Designing a minibinder against a VOC domain-containing protein

How can a binder grip a surface where nonpolar side chains lie among charges and exposed backbone? Burying nonpolar groups is generally favorable, but polar groups that lose water need new partners. This is the problem posed by our target, a VOC domain-containing protein from Pseudomonadota.

The target sequence: MPILGFAHYNFRASRPMLDTLRDFYIEVVGLRLGPRPPFQSFGYWLYIGERDVLHLSEARPDEVRPAQVINTFDHAAFACSDLSAFEARLNEFKIRYRRGHVPLTGQQQLFFSDPAGNGVELNFAEKDVS

The starting binder, 89 residues long: MSELERELEARLRGREPFFAAVEEGFSEEFVDAFAAFLRERGFSREEALDAIVDLIERGFRPGLSSRRERARWTTLSFFAYRAVRRLEQ

All structures and binding effects here are computed, and none has been tested by experiment. Each round makes a substitution in the template, the best design so far, and only improvements are carried forward.

Binder Tyr81, in helix 5, hydrogen-bonds to target Glu92 and rests against it and Phe93. What does Y81V do?

Result: predicted binding is improved, and Y81V enters the template. Val81 still touches Phe93, while binder Arg82 and Arg85 gain salt bridges to target Glu27 and Glu92, respectively. The smaller side chain may let these charges approach.

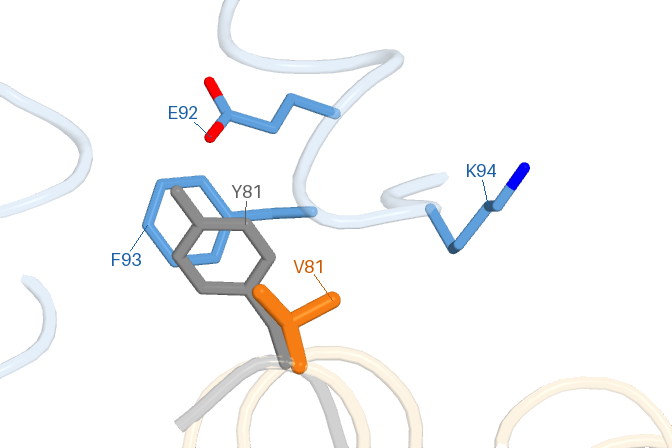
Y81V beside target Glu92, Phe93 and Lys94, with the old side chain gray, the new one orange and target residues blue. Each close-up shows one of several predicted models, with close polar atoms joined by dashes; the discussion ignores those that don't recur across predictions.

Glu24, in a binder loop, shares a backbone hydrogen bond with target Met17. How does E24A fare?

Result: the predicted effect is negative. Ala24 makes no lasting contact, and binder Phe26 loses its backbone hydrogen bond to target Thr20. Glutamate may help position the loop.

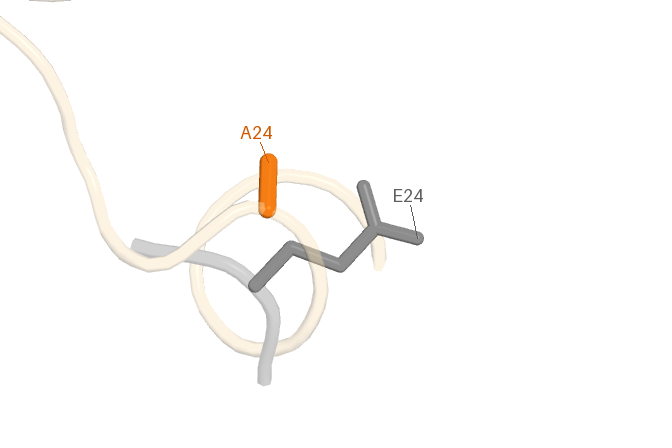
E24A, with the old binder laid onto the new pose.

Binder Phe78, in helix 5, nestles against target Asp23, Phe24, Glu27, Val28 and Phe93. What follows from F78Q?

Result: predicted affinity is much lower, and the binder cannot be placed reliably. A polar amide is probably a poor replacement for a ring among nonpolar side chains.

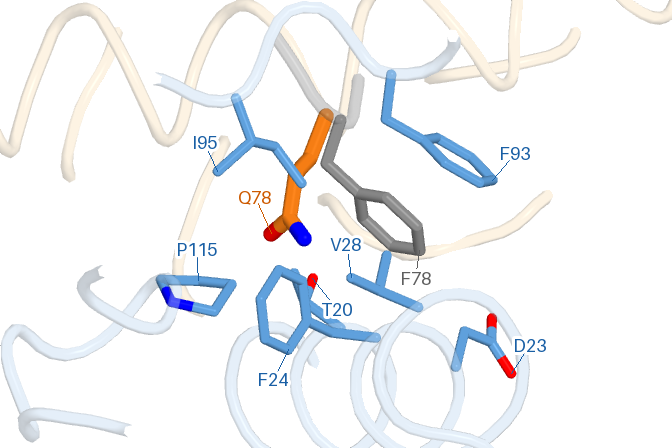
F78Q laid onto the earlier pose, near target Phe24, Val28 and Phe93.

Binder Val84, also in helix 5, has no consistent contact with the target. What do you expect of V84T?

Result: the predicted effect is positive, and the template takes V84T. Thr84 adds a hydroxyl but makes no regular target contact either, so the contacts do not explain the gain.

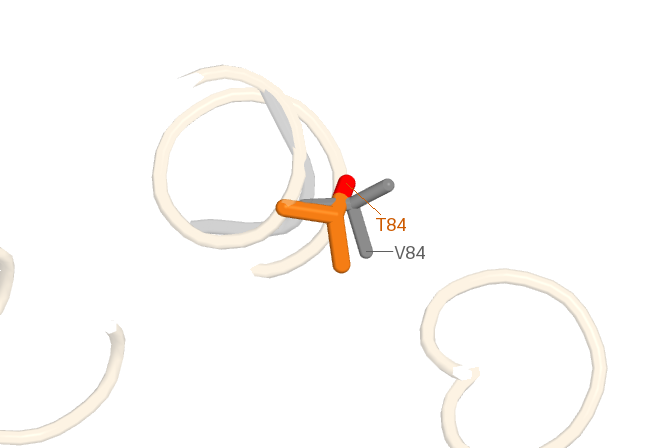
The V84T substitution in close-up.

Binder Gly25, in the loop, brushes target Pro16, Met17 and Thr20. What happens when G25A adds a methyl group?

Result: predicted binding is greatly reduced. Ala25 holds no stable contact, and the backbone bond from binder Glu24 to target Met17 disappears. The loop may need a conformation that glycine adopts more easily.

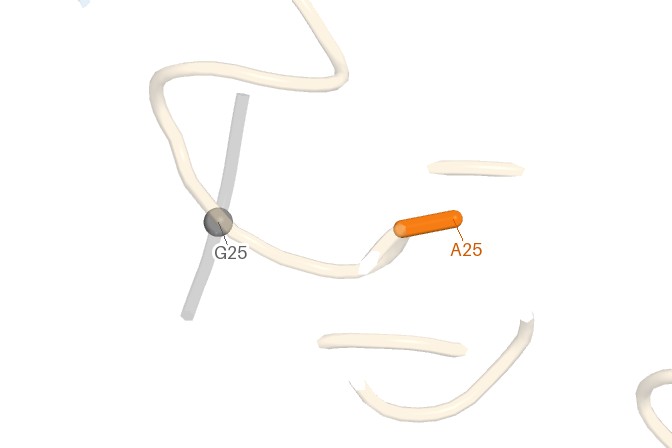
G25A, with the old binder laid onto the new pose.

Binder Phe78 sits against target Phe24, Val28 and Phe93, bordered by Thr20, Asp23 and Glu27. How does the larger aromatic of F78W compare?

Result: predicted affinity is far lower. Trp78 keeps those neighbors, reaches target Pro115 and hydrogen-bonds to Glu27, but binder Arg82 loses its salt bridge to Glu27 and its packing against Asp23. The extra bulk may disturb the pocket's rim.

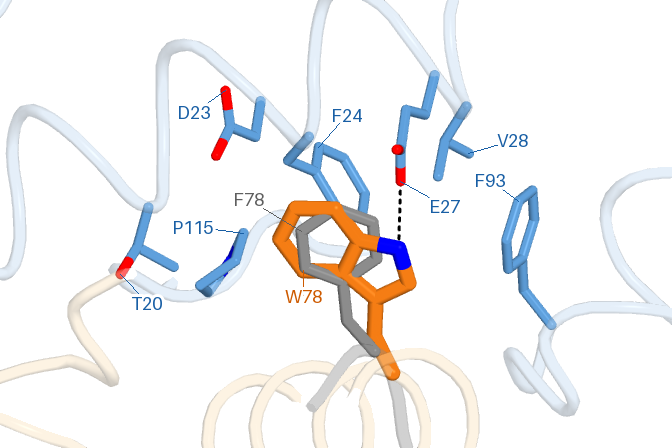
F78W among target Phe24, Glu27, Phe93 and Pro115.

Binder Thr74, in helix 5, contacts target Phe24, Ser113, Asp114 and Pro115, and hydrogen-bonds to the Ser113 backbone. What does T74L bring?

Result: the predicted effect is strongly negative, and no dependable binding arrangement emerges. Leucine is larger and lacks the hydroxyl, so both crowding and a missing hydrogen bond are plausible causes.

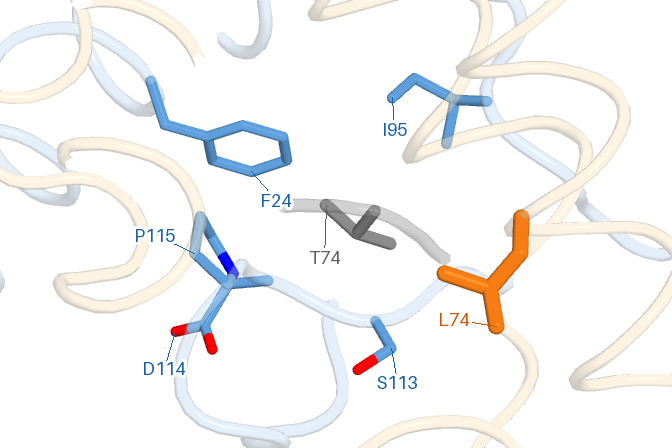
T74L laid onto the earlier pose, near target Phe24, Ser113 and Pro115.

And T74R, which replaces that same threonine, beside target Ser113 and Asp114, with a positive side chain?

Result: predicted binding is sharply reduced, with the binder's placement uncertain. Arginine can donate hydrogen bonds but, like leucine, probably cannot fit where a short side chain meets the target backbone.

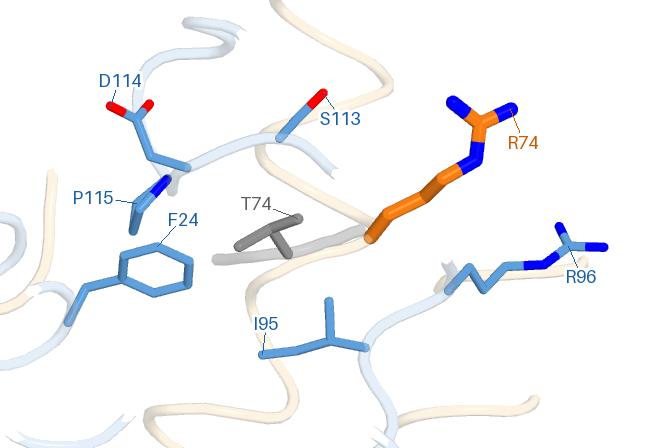
T74R with target Phe24, Arg96, Ser113 and Asp114.

Binder Ala71, a helical turn earlier, lightly contacts the target from Ser113 through Gly117. What comes of A71S?

Result: predicted affinity is lower. Yet Ser71 hydrogen-bonds to the target Pro115 backbone, and binder Arg67 gains a bond to target Asn118. Perhaps the new bonds do not repay the cost of stripping water from the hydroxyl.

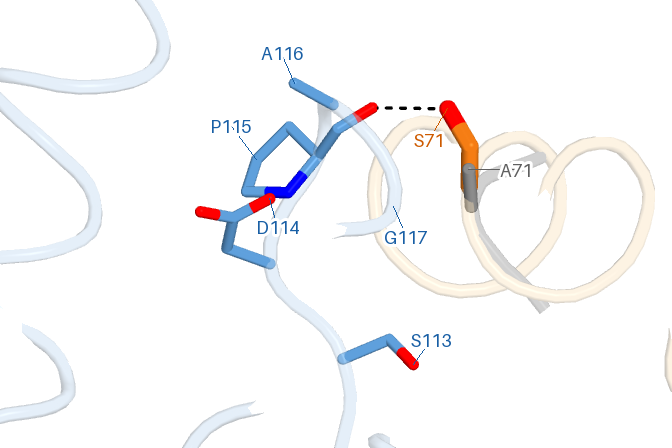
A71S beside target Ser113 through Gly117.

Binder Arg67, in helix 5, lies against target Gly117. What does reversing its charge with R67E do?

Result: the predicted effect is negative. Glu67 only grazes Gly117, suggesting that arginine's reach, its charge or both are useful here.

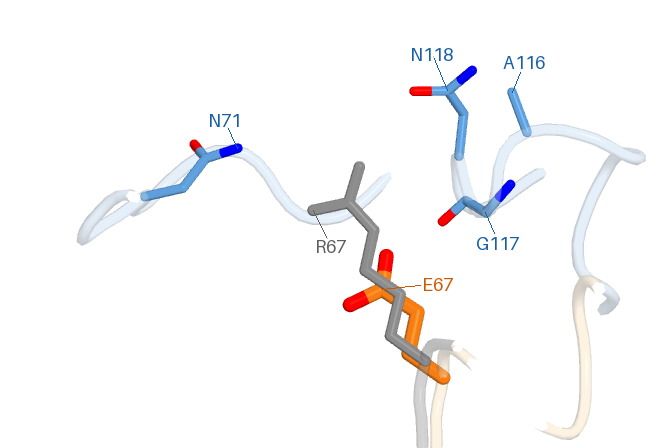
R67E near target Asn71, Gly117 and Asn118.

The ring of binder Phe78 touches the target's acidic Asp23 and Glu27 as well as nonpolar residues. How does F78K fare?

Result: predicted binding is greatly reduced, and modeling finds no convincing complex. As with glutamine, the likely problem is a polar group where a ring fits, despite the nearby acids.

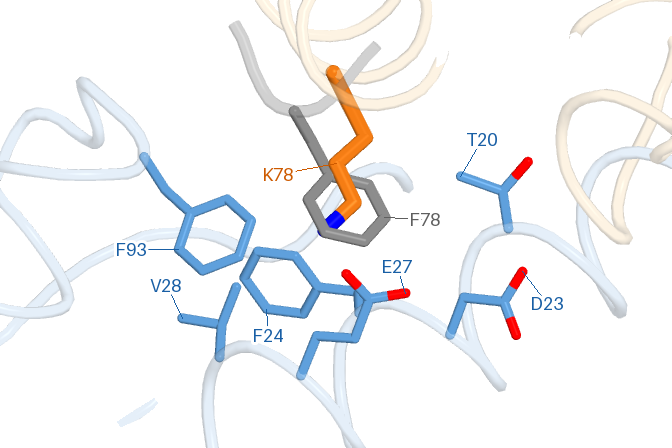
F78K laid onto the earlier pose, near target Asp23, Phe24 and Glu27.

Binder Gly25 skims target Pro16, Met17 and Thr20. What if G25E puts a charged side chain there?

Result: predicted affinity is lower. Glu25 just reaches Pro16, and binder Glu24 again loses its backbone bond to Met17. Since the smaller alanine does more harm, backbone geometry seems a better explanation than size.

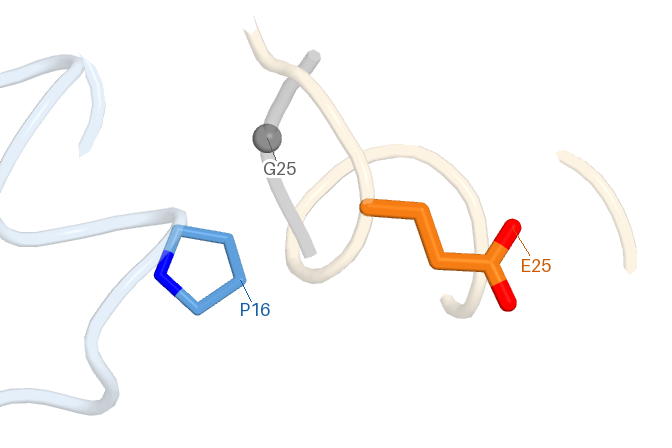
G25E near target Pro16, with the old binder laid onto the new pose.

Binder Ala71 sits lightly against target Pro115, Ala116 and their neighbors. What is the effect of A71L?

Result: the predicted effect is strongly negative, leaving no trustworthy bound structure. Together with the milder loss for serine, this suggests little room beyond a methyl group.

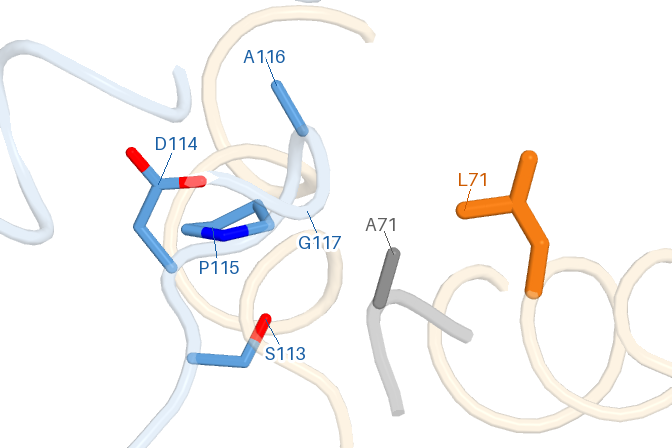
A71L laid onto the earlier pose, beside target Ser113 through Gly117.

What about R67D, which puts aspartate where binder Arg67 leans on target Gly117?

Result: predicted binding is reduced. Asp67 keeps only a faint contact with Gly117. Both acids tried are shorter than arginine and opposite in charge, so these possible causes cannot be separated.

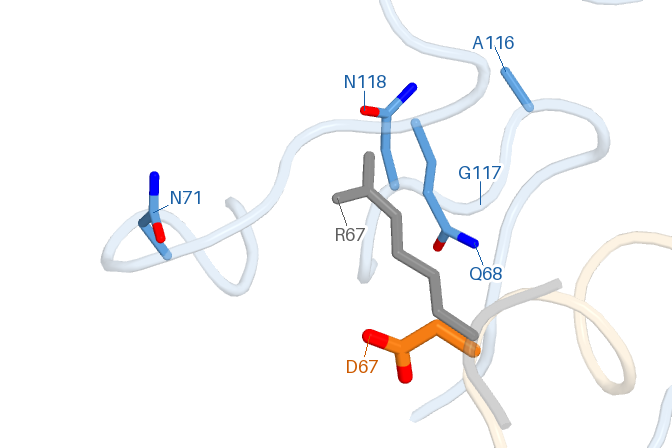
R67D near target Gln68, Asn71 and Gly117.

Binder Trp73, in helix 5, rests on target Arg96 and hydrogen-bonds to the backbone of target Lys94. How does W73Y compare?

Result: predicted affinity is higher, and W73Y joins the template. Tyr73 both touches and hydrogen-bonds to Arg96, which gains a salt bridge with binder Glu57. The smaller ring may let both partners engage Arg96. Elsewhere, binder Phe26 settles against target Thr20, while the bond from binder Glu24 to target Met17 is lost, so that bond appears dispensable.

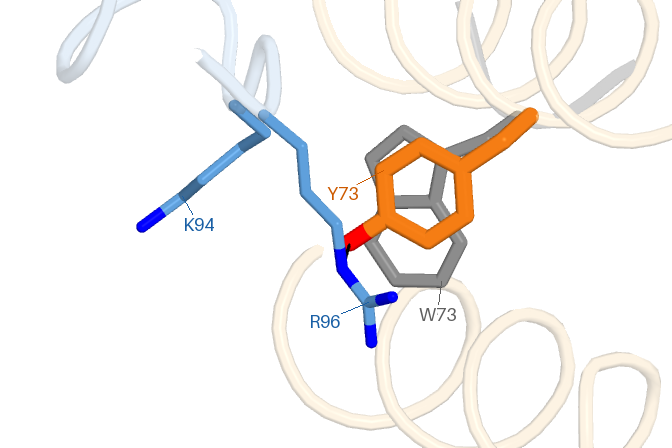
W73Y with target Lys94 and Arg96.

Binder Phe26, in the loop, contacts target Thr20 and hydrogen-bonds to it through the binder backbone. What does F26Y change?

Result: predicted binding is essentially unchanged, and the template keeps phenylalanine. Tyr26 preserves both interactions, although binder Phe78 loses touch with Thr20. The added hydroxyl seems to contribute little.

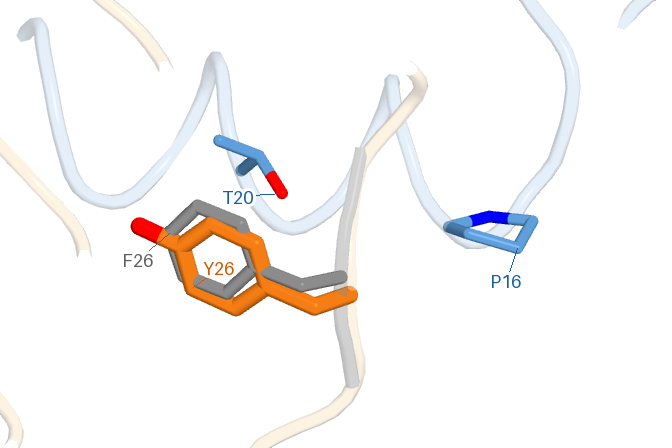
F26Y beside target Pro16 and Thr20.

The best design overall carries W73Y, Y81V and V84T. Its predicted binding is greatly improved over the start, and its interface is modeled with confidence.

The final sequence: MSELERELEARLRGREPFFAAVEEGFSEEFVDAFAAFLRERGFSREEALDAIVDLIERGFRPGLSSRRERARYTTLSFFAVRATRRLEQ

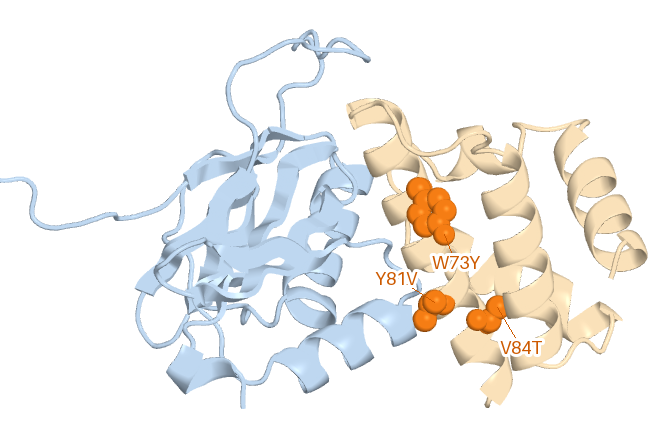
The final complex, with the target pale blue, the binder pale orange and the substituted side chains as orange spheres.

What, then, does this target want? The predictions favor an interface carried by binder helix 5, with a closely fitted center: phenylalanine at 78 against target Phe24, Val28 and Phe93, threonine at 74 bonding to the target Ser113 backbone, and a small alanine at 71 against target Ala116.

Around that center, they favor tyrosine at 73 beside target Arg96, arginine at 67 against target Gly117, and a compact valine at 81 on target Phe93. Binder Glu57, Arg82 and Arg85 supply the modeled salt bridges. Threonine is preferred at 84 for reasons that remain unclear, and the loop does best with Glu24 and Gly25, accepting phenylalanine or tyrosine at 26.

The predictions argue against added bulk at 71, 74 or 78, polar replacements at 71 or 78, acids at 67, and alanine or glutamate at 25. At the center of this site, fit appears to matter more than an extra hydrogen bond.